# Interface swaps in a minibinder against a DUF3052 family protein

A valine flanked by arginines and a lysine marks this site on the target, a DUF3052 family protein from Bacillaceae. All structures and binding effects here are a prediction model's presumably reasonable guesses, not measurements.

Target sequence: MSDVWKKLQVKERKSWFIINAPEAFRDVLQEAPADTLDEMPEKQAYEVILSFVKTEEEIEEAAVLAEEKLAEDGIFWVMYPKKSSKTYKTDISRDQGWSSMEEKEFKVVRQIAIDEDWSALRFRPAREWK

Starting binder, 63 residues: QEPYYPGDETEEFQAVVEEVYAEFEAQGIDAEDLLLEYAERGQYAAMRRYLYRRARRLFLARQ

Computed backbone of the complex, before any changes:
């Protein structure tokens, strides 16, 4: 069982939406502890949203979809290429490229390393704080 | 402003960041909730910088 799902703290969340997953990540996704794993937004809300982004346009897409589709208490992770990745290149970094998330008041609350190519940021909508 | 640390993407450094989160959790404080609380006060960047500076100090002390 992949340790990545523990790192992402997905727990008992069963309804997942995956945006732009790379082919290399398909085997990991097959082991996801989800009842449904949609790649098109067929439901009104999802408990887990995982988005893979390489461009600011893809970040904007993810922000729009998460604003519409993230369930209350849902988990939203956005994966972006590491600077060290030999496979993917991007102008995005931890601190650069995220204006679309800021406009929708998503805040980064956690960062993890996924593998040699991908780092991930957890975004939470500001409205969820107490 | 949040300073960028070149090693922030490594698994080794992020494990130390998780230790910092765990220090808060041992005191009954969810660090993710804390970041959102500081965001409401307009102090999100300062709190995130504090967390990462502490992680950096711990990481460098082990080198």
């Amino acid at each position: 069982m992949s340790d990545v799902w523990k790192k992402l703290q997905v727990k008992e969340r069963k309804s997942w939406f995956i945006i732009n997953a790379p082919e290399a990540f398909r085997d990991v996704l097959q082991e996801a502890p989800a009842d449904t794993l949609d790649e098109m937004p067929e439901k009104q809300a999802y408990e887990v949203i995982l988005s893979f982004v390489k461009t600011e346009e893809e970040i904007e897409e993810a922000a729009v979809l998460a604003e519409e589709k993230l369930a209350e208490d849902g988990i939203f992770w956005v994966m972006y290429p590491k600077k060290s990745s030999k496979t993917y290149k991007t102008d995005i970094s931890r601190d650069q490229g995220w204006s679309s998330m800021e406009e929708k008041e998503f805040k980064v609350v956690r960062q993890i390393a996924i593998d040699e190519d991908w780092s991930a940021l957890r975004f939470r909508p500001a409205r969820e704080w107490k | 402003q949040e300073p960028y640390y070149p090693g922030d993407e490594t698994e080794e450094f992020q494990a130390v960041v998780e230790e910092v989160y765990a220090e808060f959790e041992a005191q009954g404080i969810d660090a993710e909730d804390l970041l959102l609380e500081y965001a409401e006060r307009g102090q999100y960047a300062a709190m995130r910088r504090y967390l990462y500076r502490r992680a950096r100090r711990l990481f460098l002390a082990r080198q």

That valine, target V109, lies in a strand facing the binder's three helices. Each mutant is made from and compared with the parent, the best design so far.

## Y21->W + E32->K

Binder Y21 (helix 1) hydrogen-bonds to the backbone of target V109, and binder E32 (helix 2) forms salt bridges with target R110, R122 and R124. The model suggests that these swaps leave affinity far lower than before. No reliable pose emerges. Lysine probably repels the arginines, though the tryptophan may also contribute.

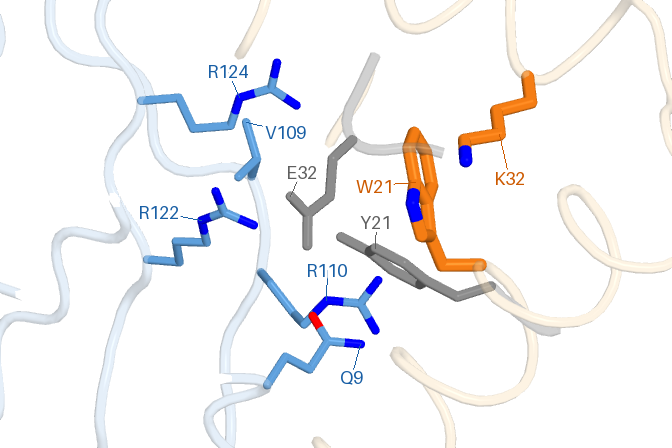
E32->K + Y21->W overlaid on the parent's pose near target V109, R110, R122 and R124, with old side chains gray, new ones orange and target residues blue. These views use one predicted model apiece and draw its polar contacts as dashes; the discussion ignores those that don't recur across predictions.

## Q14->S + R48->Q

Binder Q14 (helix 1) rests against target Q111 and I112; binder R48 (helix 3) touches target V108 near R94. Against the parent, this pair likely wins on binding, and it is carried forward. S14 hydrogen-bonds to the backbone of target A113, while Q48 makes no lasting contact. Either the new bond or reduced charge repulsion could explain the gain.

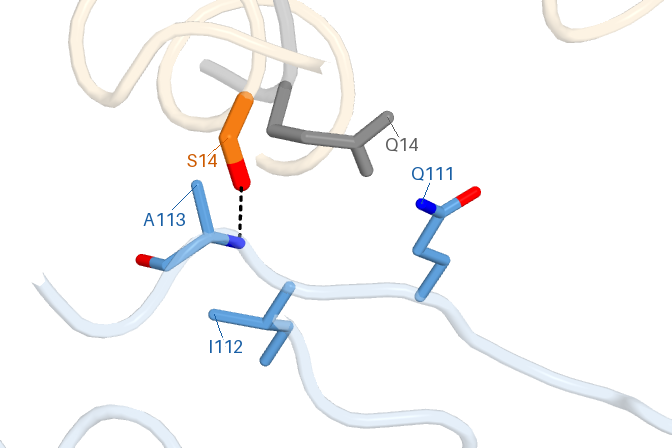
Q14->S beside target Q111, I112 and A113.

## E32->S + E37->K + E40->K

In binder helix 2, E32 bridges the three target arginines, E37 has no stable partner, and E40 grazes target R127, E128 and W129. Here is the prediction: binding is sharply down. S32 hydrogen-bonds to target R122 and R124, K37 stays free, and K40 meets target W129. Losing the salt bridges while adding positive charge probably suits this basic surface poorly.

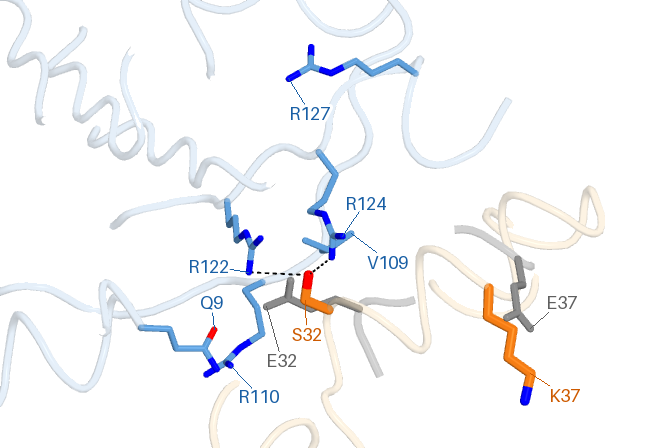
E32->S + E37->K near target R110, R122, R124 and R127.

## E9->V + E18->K

Binder loop residue E9 hydrogen-bonds through its backbone to target K82, and binder E18 (helix 1) pairs with target R110. This mutant is thought to be much less able to bind. The model cannot place it with confidence, perhaps because it trades away two acids facing a positive surface.

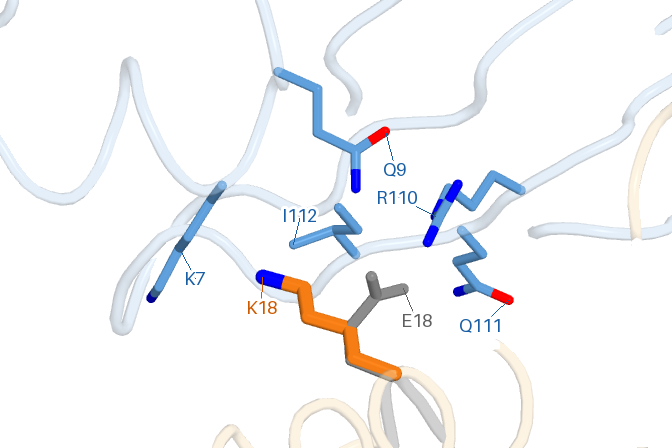
E18->K overlaid on the parent's pose near target K7, R110 and I112.

## S14->I

Binder S14 touches target A113 and hydrogen-bonds to its backbone. The model suggests that isoleucine leaves affinity higher than before, and this mutant becomes the parent. I14 lies across target Q111, I112 and A113, and the broader nonpolar contact plausibly outweighs the lost bond. The pose also shifts: binder E11 trades target K7 for K82, and binder E18 releases target R110.

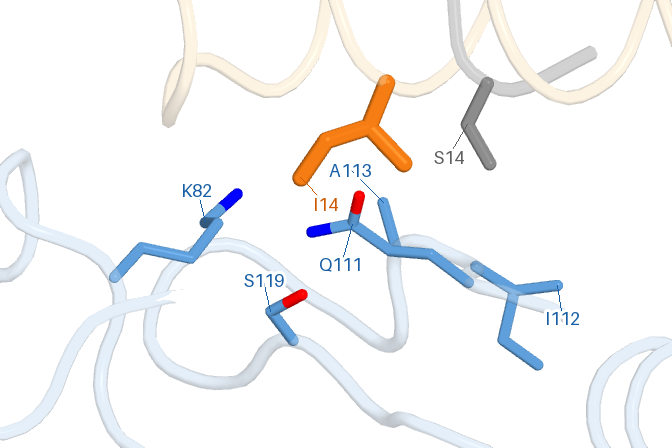
S14->I beside target Q111, I112 and A113.

## D33->Y + Y44->W + Y52->D

Binder D33 (helix 2) pairs with target R124. In binder helix 3, Y44 hydrogen-bonds to the backbone of target V108, and Y52 to target R94 and Q111. Against the parent, this mutant likely loses heavily on binding. Its pose is uncertain. Each swap could break a polar contact, so none can be singled out.

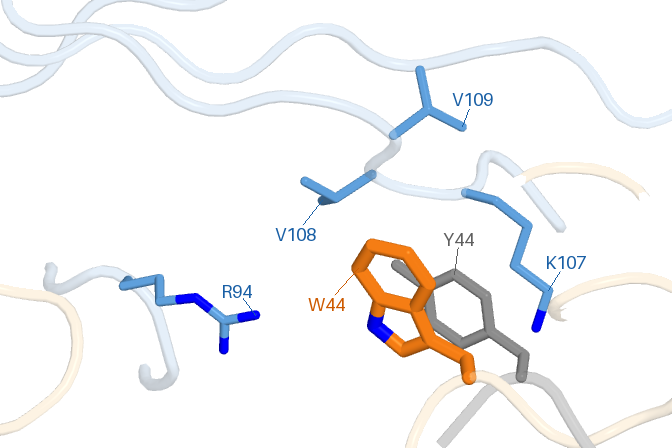
Y44->W overlaid on the parent's pose near target K107, V108 and V109.

## I14->S + L35->F + Q48->R

Binder I14 covers target Q111 through A113, binder L35 (helix 2) touches target V109, and binder Q48 hydrogen-bonds to target R94 and the V108 backbone. The computed call is that binding is about flat, so the parent stays. S14 regains its bond to target A113, F35 sits on target V109, and R48 bonds to target Q111 beside R94. The other swaps may offset the loss of isoleucine.

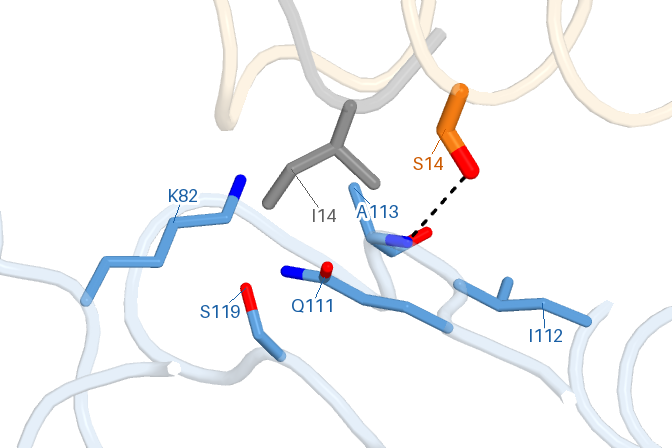
I14->S beside target Q111, I112 and A113.

## E18->A + Y21->F + Y44->F

Binder E18 now pairs with target K7, while binder Y21 and Y44 hydrogen-bond to the target backbone at V109 and V108. These swaps are expected to leave the binder far less able to bind. No dependable pose results. Removing a carboxylate and both hydroxyls probably strips away several anchors at once.

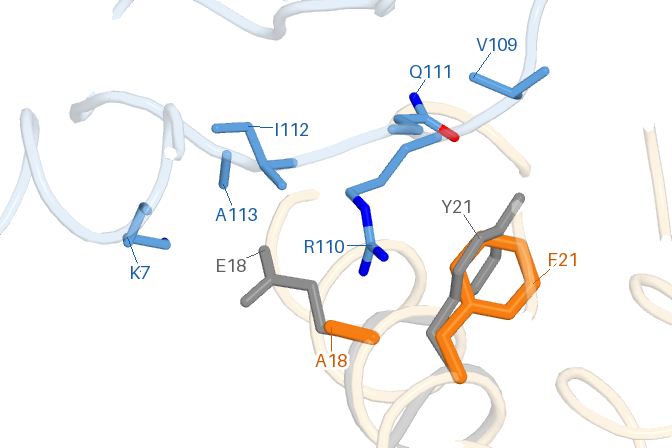
E18->A + Y21->F overlaid on the parent's pose near target K7, V109 and A113.

## D8->E + L35->F + Q48->R

Binder loop residue D8 has no lasting contact, L35 touches target V109, and Q48 bonds to target R94 and V108. The model suggests that these swaps raise affinity, and all three are carried forward. The longer E8 reaches target R94 in a salt bridge, and F35 rests on target V109. R48 pairs with target D95 and bonds to the R94 backbone, despite the like charge nearby. The new ion pairs may explain the gain, but no swap is isolated.

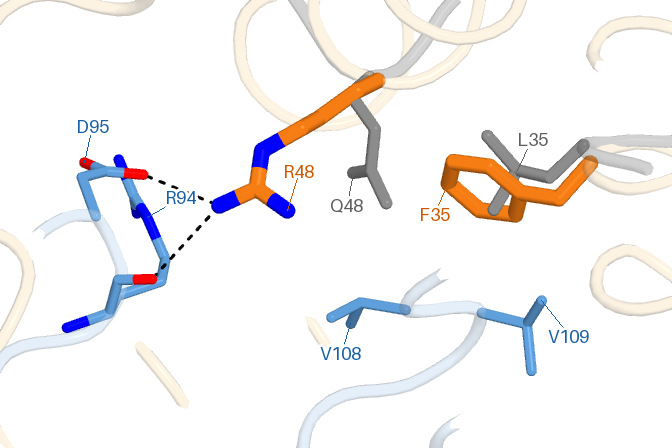
Q48->R + L35->F near target R94, D95, V108 and V109.

## E8->I

Binder E8 forms a salt bridge with target R94. Against the parent, isoleucine likely loses by a wide margin, and the mutant has no trustworthy pose. The lost bridge may be only part of the reason, since aspartate serves earlier without one; this loop position seems to prefer an acid to a branched hydrophobe.

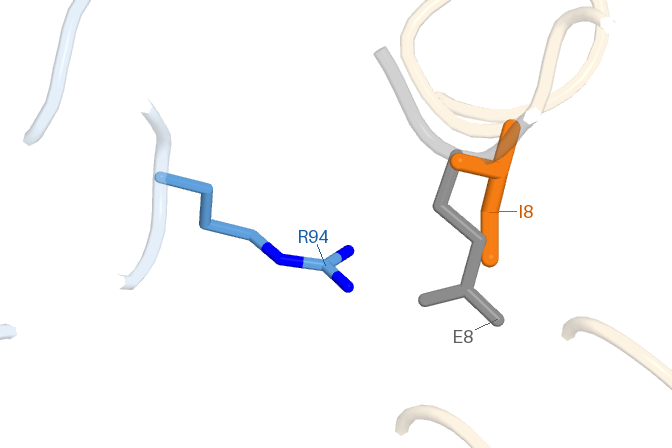
E8->I beside target R94.

## Y5->L + E18->G + E32->W

Binder loop residue Y5 brushes target R94, E18 engages target K7, I112 and A113, and E32 bridges the target's arginine cluster. The prediction here is that binding is steeply down. The model finds no convincing placement. Lost salt bridges, tryptophan's bulk and a helix-weakening glycine are all plausible causes.

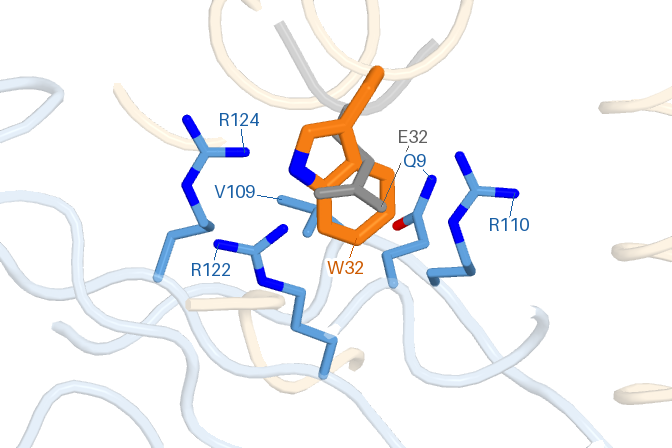
E32->W overlaid on the parent's pose near target R110, R122 and R124.

## L36->Q

Binder L36 (helix 2) nestles among target V109, R124, E128 and W129. Glutamine is thought to leave the binder much less able to bind. Q36 hydrogen-bonds to target R124 and the E128 backbone but leaves V109, and binder E32 loses its bridge to target R124. The polar bonds apparently cannot replace leucine's packing.

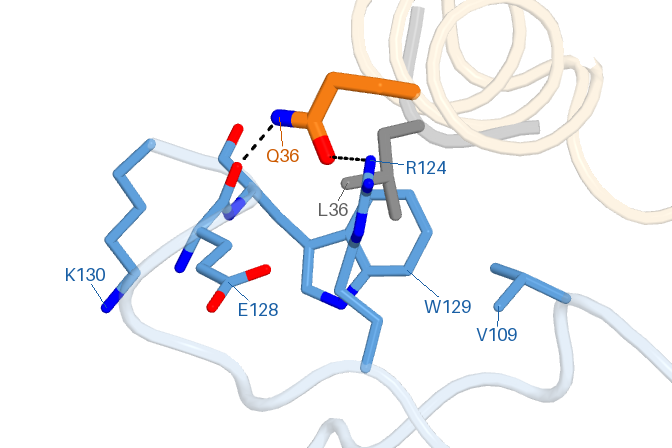
L36->Q among target V109, R124, E128 and W129.

## D33->E

Binder D33 pairs with target R124. The model suggests that the longer acid leaves affinity lower than before. E33 keeps the salt bridge, and binder L36 slips off target E128; these contacts do not clearly explain the loss.

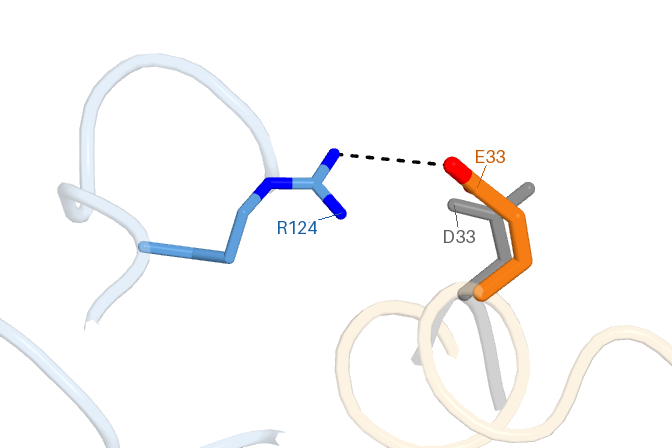
D33->E beside target R124.

## P6->E + F35->I + Y44->F

Binder loop residue P6 has no stable partner, F35 touches target V109, and Y44 lies against target K107 and bonds to the V108 backbone. Against the parent, this mutant likely loses on binding. E6 touches target K83, and I35 and F44 keep the same packing partners. F44 lacks the backbone bond, however, and binder E18 loses target K7 and I112, either of which could matter.

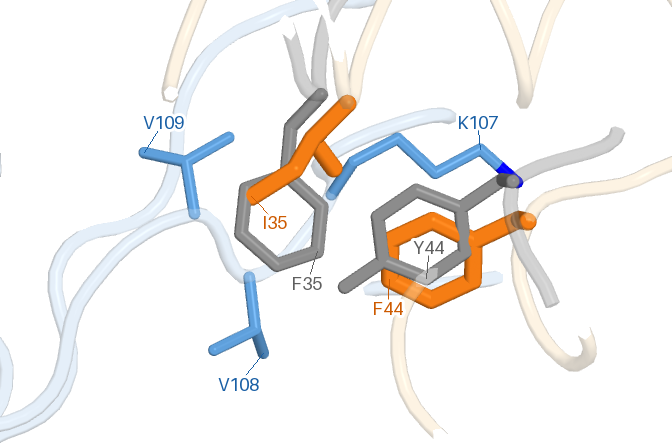
Y44->F + F35->I beside target K107, V108 and V109.

## E9->D + E18->A + Y21->L

Binder E9 bonds to the backbone of target R94, E18 pairs with target K7, and Y21 bonds to the backbone of target V109 and R110. The computed call is that binding is far down. No pose is secure. The shorter side chains probably give up several of these polar links.

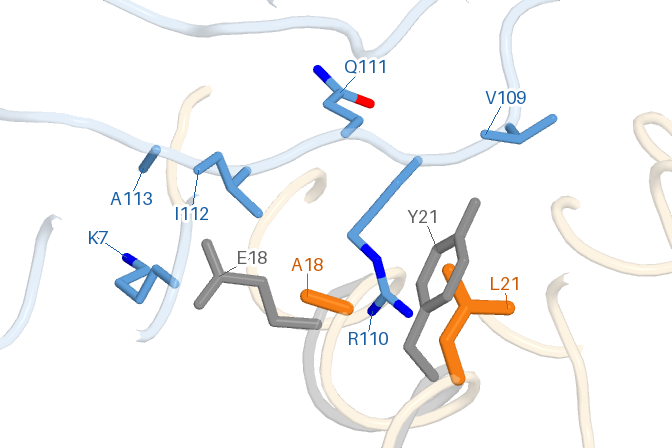
E18->A + Y21->L overlaid on the parent's pose near target K7, V109 and R110.

## Y21->D

Binder Y21 lies against target V109 and R110 and hydrogen-bonds to their backbone. This mutant is expected to be far less able to bind, and it cannot be placed reliably. Although an acid might seem to suit target R110, aspartate presumably lacks tyrosine's reach and packing surface.

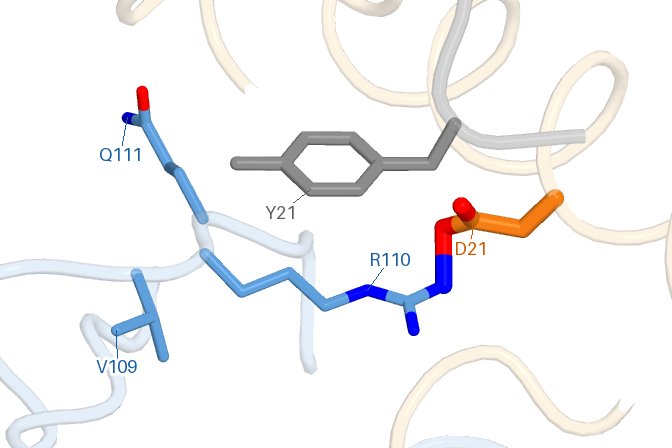
Y21->D beside target V109, R110 and Q111.

## D8->E + Q14->I + L35->F

The best design overall is the D8->E + L35->F + Q48->R mutant, which inherits I14 and restores the original R48. It is predicted to bind far better than the start, with a confidently modelled interface.

Final sequence: QEPYYPGEETEEFIAVVEEVYAEFEAQGIDAEDLFLEYAERGQYAAMRRYLYRRARRLFLARQ

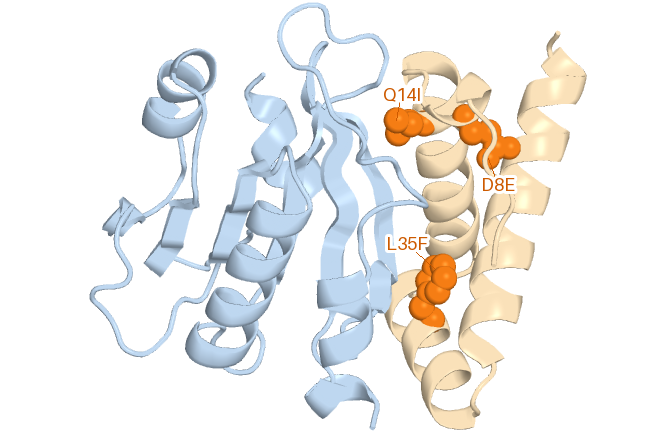
The final complex, with the target pale blue, the binder pale orange and side chains that differ from the start as orange spheres.

The predictions favor nonpolar packing along the target strand: binder I14 over target Q111 through A113, and binder L36 with F35 (or possibly leucine) on target V109. They also favor tyrosines at binder positions 21 and 44, which both pack and hydrogen-bond to the target backbone.

Around this core, the favored binder is acidic: E8 faces target R94, E18 faces target K7, and E32 and D33 face the target's arginine cluster. Binder R48 is an exception that can pair with target D95. Support for binder positions 18, 32, 35, 44 and 48 comes only from combined swaps.

The predictions argue against replacing the binder's interface acids with lysines or hydrophobes, making L36 polar, shortening Y21 or lengthening D33.